# Tuning a nanobody against a bacterial plasmid stabilization protein

The target is a bacterial protein annotated as part of a plasmid stabilization system, and the sequence here may be just one domain of it.

Target sequence: MTFKDVYILKDAVNDLEDGKIFYDQQELGVGDYFWDSVLADMESLMIHAGIHKKSNALHQMLAKRFPYVIYYEIKNDIVYVVAVLPMRRNPVWIIKKLEERS

The binder is a 121-residue nanobody, numbered sequentially rather than by an antibody scheme.

Starting design: QVQLVESGGGSVQAGGSLRLSCAASGVTGRIAEMGWFRQAPGKQREFVAAIIWGPGHAYYADSVKGRFTITRDNAKNTMYLQMDSLKPEDTAVYYCNAIIYESDDDYSQYWGQGTQVTVSS

The predicted pose of the binder on its target:
């Protein structure tokens, strides 16, 4: 089963930019690798969306190479990536962040 | 089950060096990230350094940048923290932490028991 498209919402693009800046501050070039790796993970949602566990009305896919969670929803066979947030963040902070975006 | 065993702690004089190790055993999933945290008496546990397991990229708290180096041996599921130019402020119990993928949509965090590092002036 495949989906029509995967859209990355504005807030999720901002999350990716924040991660890119964070990793580039540690070592120049790592931010690009982070960005490319997470985008490749999102491309897999064309085939695999909907199989991941769901919490707070969002599905959660784990990034393969970076310790981040990709939060997405499905509407009319289209995948919408709502957030890309680090695993080490406080769970209360994560919940608040996701609620602000609904 | 997953166990994290720290080693290499001890006492040194200021300006000295120590090397910590943390070996992860019982891992059936994939390691996402391993890191070091520390807790000094009367203070909250604080982040020190971490290494993202697949790509091997490290990141550090500002207070240790340039003095501490984290590395990993992927084949042994072991990470290391080289601590140079140690200061009395680095005195703390150092805890190993691991984030492990349990499945495609689940992960768990694990902690070691800690190893004491004491830096005297």
């Amino acid at each position: 089963m495949t989906f029509k498209d995967v859209y990355i919402l504005k807030d999720a693009v901002n999350d990716l930019e924040d991660g890119k800046i964070f990793y580039d501050q540690q070592e120049l070039g790592v931010g690009d690798y982070f960005w490319d790796s997470v985008l490749a993970d999102m491309e897999s949602l064309m085939i695999h969306a909907g199989i991941h566990k769901k919490s707070n009305a969002l599905h959660q896919m784990l990034a393969k190479r970076f310790p981040y969670v990709i939060y997405y929803e499905i509407k009319n066979d289209i995948v919408y990536v709502v957030a890309v947030l680090p695993m080490r963040r406080n769970p209360v902070w994560i919940i608040k962040k996701l609620e602000e975006r609904s | 089950q997953v166990q994290l065993v720290e080693s290499g702690g001890g006492s040194v004089q200021a300006g000295g060096s120590l090397r910590l190790s943390c070996a992860a055993s019982g891992v059936t999933g994939r390691i996402a990230e391993m890191g070091w945290f520390r807790q000094a008496p009367g203070k909250q546990r604080e982040f020190v350094a971490a290494i993202i397991w697949g790509p091997g990229h490290a990141y550090y708290a500002d207070s240790v940048k340039g003095r501490f180096t984290i590395t990993r041996d992927n084949a042994k599921n072991t990470m290391y923290l080289q601590m140079d130019s140690l200061k009395p402020e680095d005195t703390a119990v150092y805890y190993c932490n691991a984030i492990i993928y349990e499945s495609d949509d689940d992960y768990s965090q694990y902690w070691g028991q800690g190893t004491q590092v004491t830096v005297s002036s």

The site spans a helical face of the target (F22, Y23, Q26, V30, Y33), a patch on its strands (L62, V69), and loops carrying K53, K64 to P67, and M87 to R89. The nanobody's CDR2 covers the helical face, CDR3 runs from K53 to R88, and CDR1 meets the loops between.

Every structure and binding effect here comes from computer prediction, with nothing measured. Each mutant is built on the current lead, initially the starting design, and compared with it. Substitutions are always in the binder.

## 1. Y59I/D105G

Y59 in CDR2 rests against target F22 and Q26, while D105 in CDR3 hydrogen-bonds to the backbone of target K53. Y59I/D105G renders the binder far less potent in the prediction, and no reliable binding mode emerges. Losing an aromatic ring or loosening CDR3 with glycine could each be responsible.

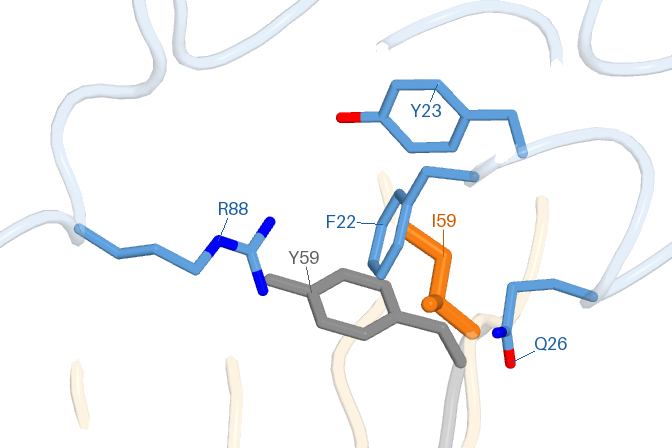
Y59I near target F22, Y23 and Q26, with the old side chain gray, the new one orange and target residues blue. Dashes in these pictures mark polar contacts in a single prediction; the discussion ignores those that don't recur across predictions.

## 2. Y59F/Y107V

Y59 is varied again, alongside CDR3's Y107, which covers target L62, V69 and M87. The predicted call on Y59F/Y107V is sharply reduced binding, with no dependable placement. Phenylalanine drops only a hydroxyl, whereas valine gives up a whole ring, so position 107 is the likelier suspect.

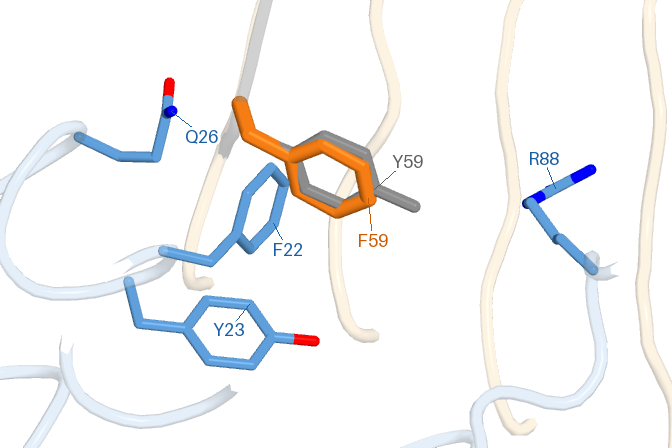
Y59F, laid onto the earlier design's pose, near target F22, Y23 and Q26.

## 3. E33D

E33 in CDR1 touches target P67 and forms a salt bridge with target R88. Model output for E33D shows severely impaired binding, and the complex becomes too uncertain to read. Aspartate keeps the charge but is one carbon shorter, which suggests that reach matters here.

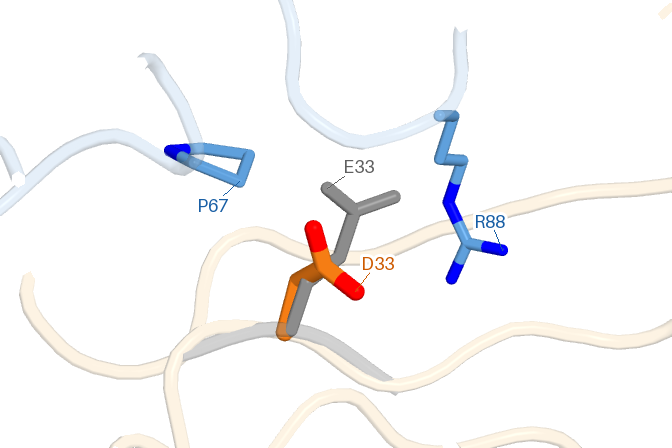
E33D, laid onto the earlier design's pose, beside target P67 and R88.

## 4. Y107V/Q109D

Y107 sits on the target's hydrophobic patch, and nearby Q109 grazes target M87 and R88. In the computational screen, Y107V/Q109D is predicted to weaken binding greatly. No trustworthy arrangement appears. Y107V has now fared badly with different partners, adding to the suspicion that valine is too small.

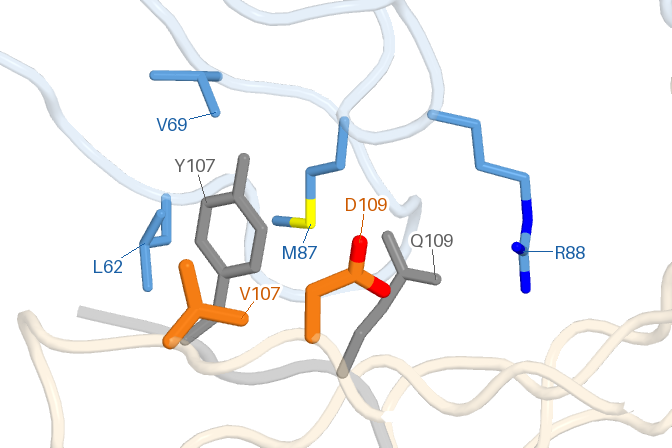
Y107V/Q109D with target L62, V69, M87 and R88.

## 5. H57A/D105T

H57 in CDR2 contacts target V30 and Y33, and D105 holds the target's K53 backbone. Here H57A/D105T keeps predicted binding roughly steady, so the lead stays. A57 retains only V30, and T105 just brushes target H52, K53 and L62. Neither original side chain seems essential in this design.

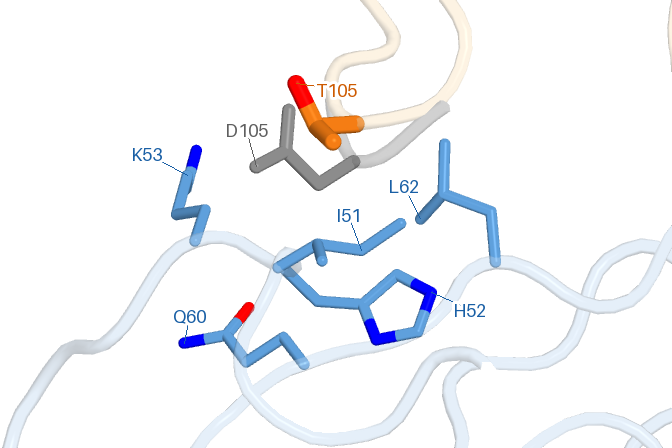
D105T near target H52, K53, Q60 and L62.

## 6. G35D/Y107I

G35 in CDR1 lies at the edge of contact with target R88, and Y107 spans target L62, V69 and M87. G35D/Y107I leaves the binder far less potent by prediction, without a credible docked structure. Isoleucine may be a poor stand-in for a flat ring, though aspartate could also crowd the space that glycine leaves.

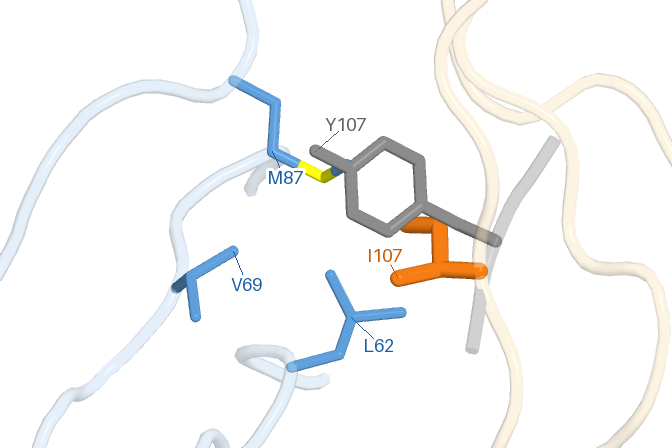
Y107I with target L62, V69 and M87.

## 7. H57F/N97R

H57 lies against target V30 and Y33, while N97 in CDR3 hydrogen-bonds to target R88. The predicted call is that H57F/N97R enhances binding, and it becomes the current lead.

F57 keeps both neighbors and adds target F66, plausibly because a nonpolar ring suits this greasy surface. R97 finds no stable partner, and binder E33 and F37 lose touch with R88, so the salt bridge is apparently dispensable here. Neither substitution can take sole credit.

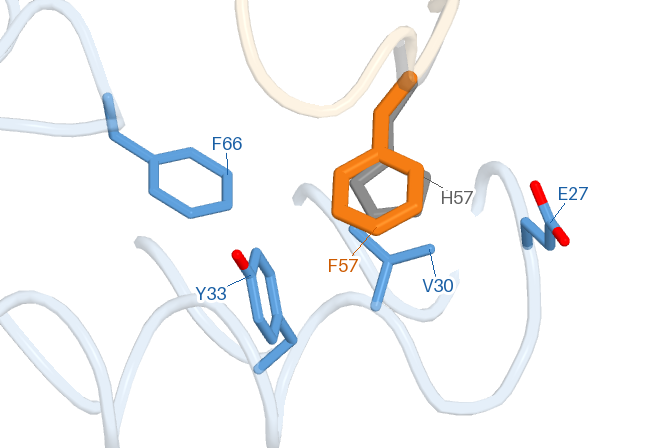
H57F among target E27, V30, Y33 and F66.

## 8. P55T/D105Y

P55 in CDR2 leans on target Y33. D105 touches target H52 and K53, bonding to the latter's backbone. The model reports impaired binding for P55T/D105Y.

T55 only skims target Y33 and R65, and Y105 keeps H52 alone. Binder R30 and Y101 also lose hydrogen bonds to the backbone of target K64 and F66, respectively. A more polar residue at 55 or a bulky one at 105 may unsettle the fit.

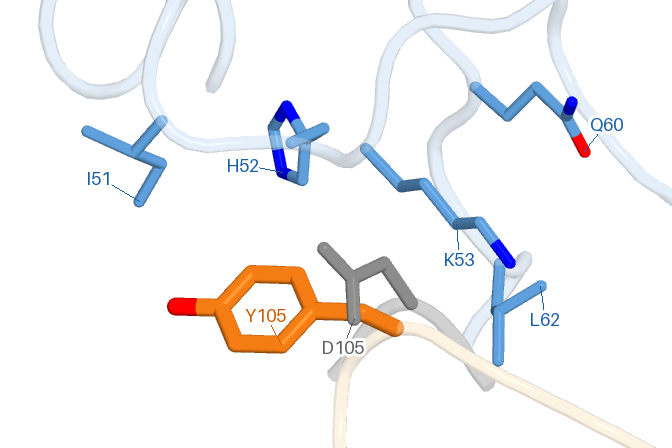
D105Y near target H52, K53, Q60 and L62.

## 9. I52V/Y107F

I52 in CDR2 nestles among target Y23, F66 and P67, and Y107 now contacts target L62 and M87. I52V/Y107F is predicted to leave binding about unchanged, and is not carried forward.

V52 keeps the same neighbors, F107 also reaches target V69, and binder R97 and Q109 gain hydrogen bonds to the target backbone. Set beside the valine and isoleucine mutants, this suggests that position 107 needs its ring more than its hydroxyl.

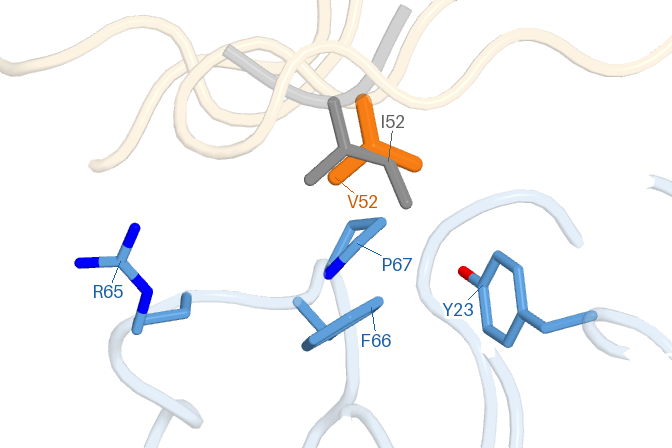
I52V with target Y23, R65, F66 and P67.

## 10. P55I

P55, in contact with target Y33, is now changed alone. Here P55I raises predicted binding and joins the current lead.

I55 settles against target F66. Binder F57 moves from target Y33 and F66 to Y23, Q26 and E27, while binder R30 loses its backbone hydrogen bond. Isoleucine probably offers a hydrophobic surface that proline and threonine cannot match, and removing proline may let CDR2 reseat.

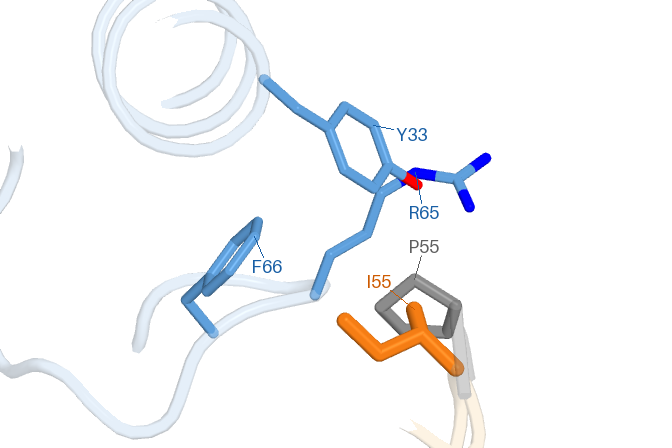
P55I near target Y33, R65 and F66.

## 11. Y101F/D106Y

In CDR3, Y101 touches target L62 and M87 and hydrogen-bonds to the backbone of A63, while D106 forms a salt bridge with target K53. Y101F/D106Y renders the binder far less potent in the model.

F101 keeps the nonpolar contacts but loses the hydrogen bond. Y106 gives up K53 and only grazes target Q60 and L62. The lost charge pair is a plausible cause, though it is not tested alone.

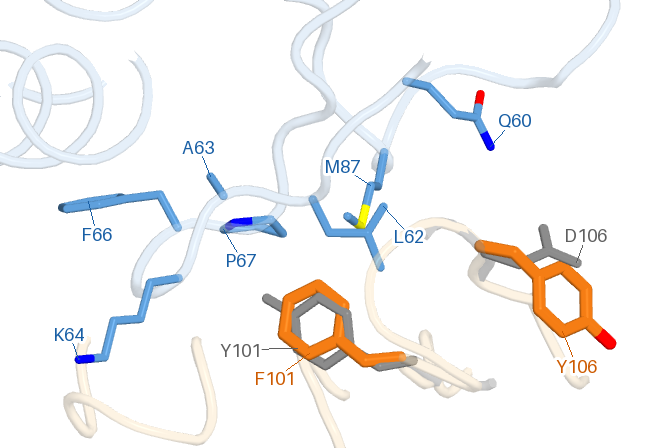
Y101F/D106Y with target Q60, L62, A63 and M87.

## 12. Y101E

Y101, with its contacts to target L62, A63 and M87, now changes by itself. The prediction is that Y101E enhances binding, making it the current lead.

E101 retains only L62, so the gain seems to arise elsewhere. Binder D104 forms a salt bridge with target K53, I99 meets target R88, and R30 regains the target's K64 backbone. Removing the ring may let CDR3 settle, and an acid may suit the lysines nearby. The A63 bond looks expendable, which points toward D106Y in the previous mutant.

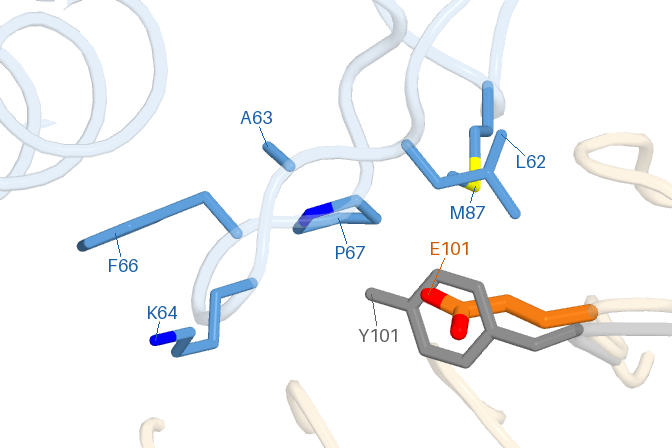
Y101E near target L62, A63, K64 and M87.

## 13. R30T

R30 in CDR1 hydrogen-bonds to the backbone of target K64. Model output for R30T shows essentially unaltered binding, and the lead keeps its arginine. T30 makes no lasting contact, while binder E101 picks up target M87. The K64 bond probably contributes little.

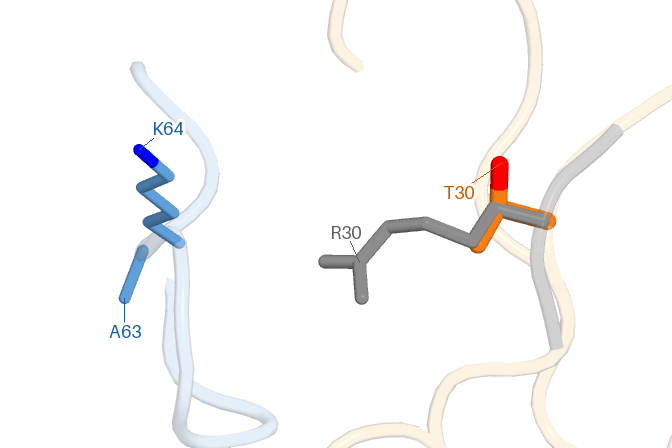
R30T beside target A63 and K64.

## 14. E101Y/D105S

E101 touches target L62. D105 lies against target H52 and K53, with hydrogen bonds to K53 and Q60. In the screen, E101Y/D105S is predicted to weaken binding.

S105 preserves those contacts and Y101 regains target M87, but the gains that came with Y101E vanish, including binder D104's salt bridge. That mirror image makes the returning tyrosine the likelier cause.

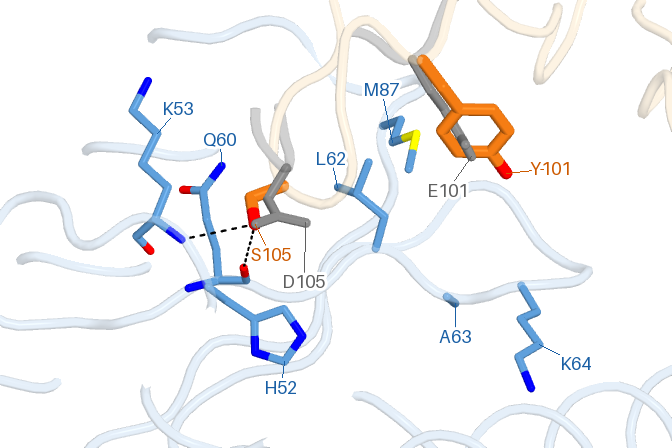
E101Y/D105S with target H52, K53, Q60, L62 and M87.

## 15. I99L

I99 in CDR3 rests on target M87 and R88. Here I99L holds modelled binding about steady and is not adopted. Leucine touches the same residues, suggesting that this spot accepts either branching pattern.

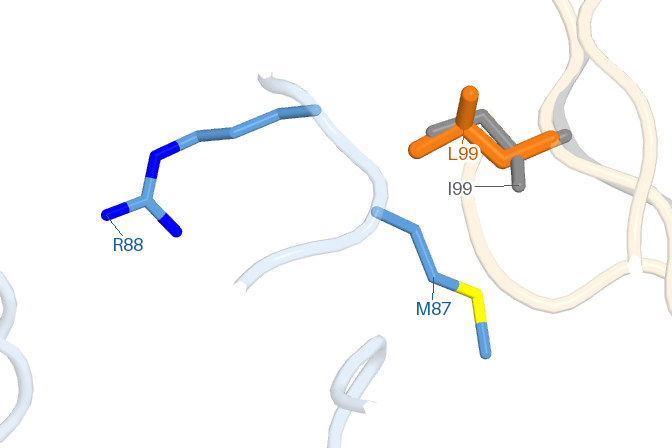
I99L against target M87 and R88.

## 16. I52L/D106E

I52 sits among target Y23, F66 and P67. D106 pairs with target K53 and hydrogen-bonds to target Q60. I52L/D106E makes the binder far less potent by prediction, and no convincing complex forms. Both substitutions conserve chemistry but alter shape, so at least one of these sites probably has strict geometry.

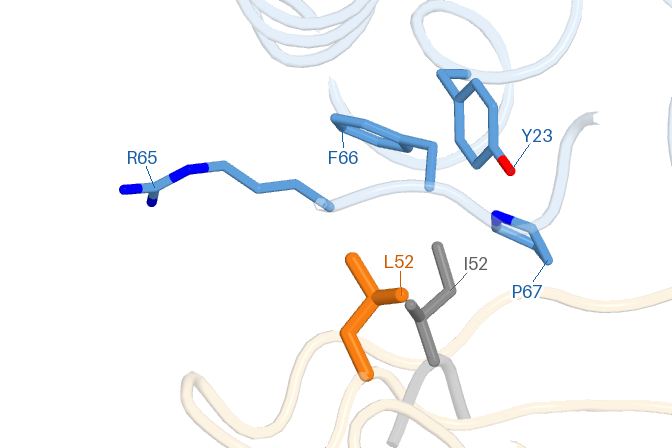
I52L with target Y23, R65, F66 and P67.

## 17. Y59E

Y59 lies against target F22 and Q26. The predicted call on Y59E is greatly reduced binding.

The nanobody shifts. E59 touches target F22 and hydrogen-bonds to Y23, and framework residues reach target R88 and Q26. Meanwhile binder I52 loses target Y23, I55 loses R65, and R30 loses K64. The tyrosine probably helps seat CDR2 in a way that a charged, flexible side chain cannot.

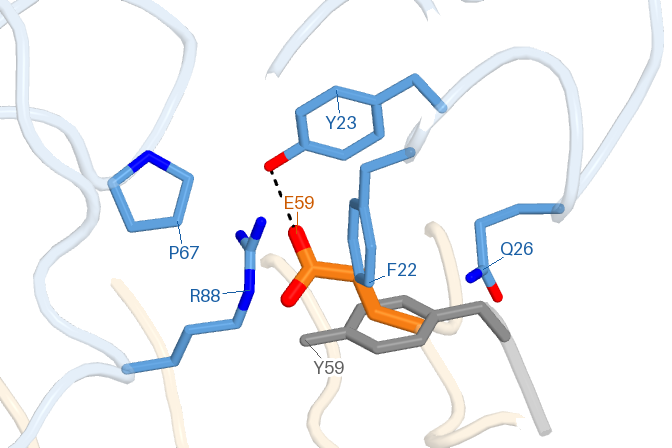
Y59E near target F22, Y23 and Q26.

## 18. F57Y/R97K

F57 contacts target Y23, Q26, E27 and V30. R97 by now lies against target R88 and hydrogen-bonds to its backbone. Model output for F57Y/R97K shows impaired binding.

Y57 keeps only V30, and K97 retains the hydrogen bond without the close packing. The added hydroxyl may fit poorly against the helix, or lysine may offer too little surface.

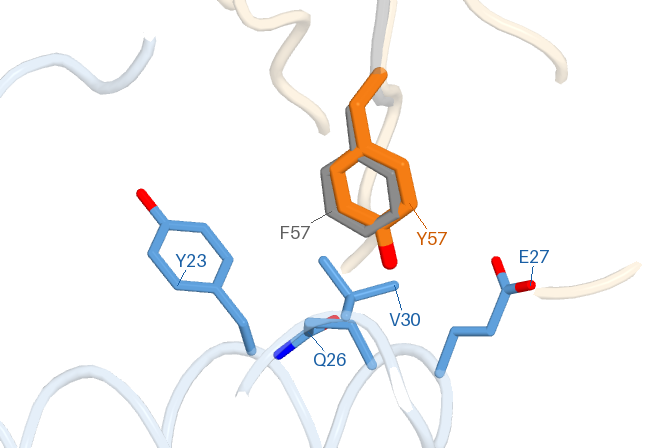
F57Y with target Y23, Q26, E27 and V30.

## What this target wants

The best design overall is mutant 12, carrying P55I/H57F/N97R/Y101E. It is predicted to bind far better than the start, and its interface is modelled with confidence.

Final design: QVQLVESGGGSVQAGGSLRLSCAASGVTGRIAEMGWFRQAPGKQREFVAAIIWGIGFAYYADSVKGRFTITRDNAKNTMYLQMDSLKPEDTAVYYCRAIIEESDDDYSQYWGQGTQVTVSS

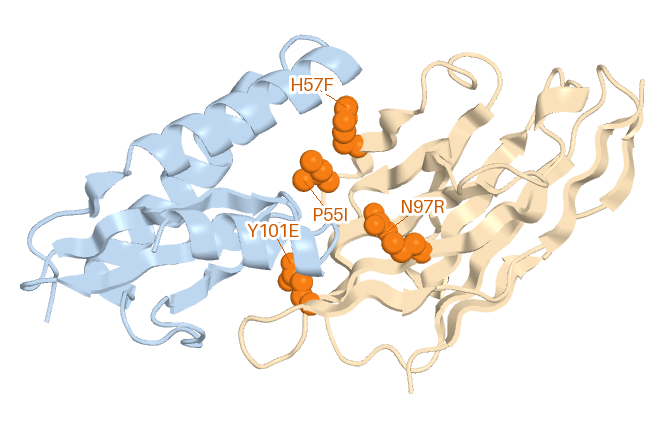
The final complex, with the target pale blue, the binder pale orange and side chains that differ from the start as orange spheres.

In CDR2, the predictions favor hydrophobic and aromatic side chains against the target's helical face and F66: isoleucine or valine at 52, isoleucine at 55, phenylalanine at 57 and tyrosine at 59. In CDR1, they favor glutamate over aspartate at 33, beside target P67.

In CDR3, they favor an aromatic ring at 107 over target V69 and M87, isoleucine or leucine at 99, and arginine at 97 beside target R88. The loop does best when acidic, with glutamate at 101 and aspartates at 104 and 106 pairing with target K53. Position 105 seems to tolerate small polar residues, and CDR1's position 30 accepts threonine.

The clearest things to avoid are an acid at 59 and a shorter side chain at 33. Aliphatic residues at 107, replacements for D106, leucine at 52 and tyrosine at 57 or 105 also look risky, though that evidence comes only from paired substitutions.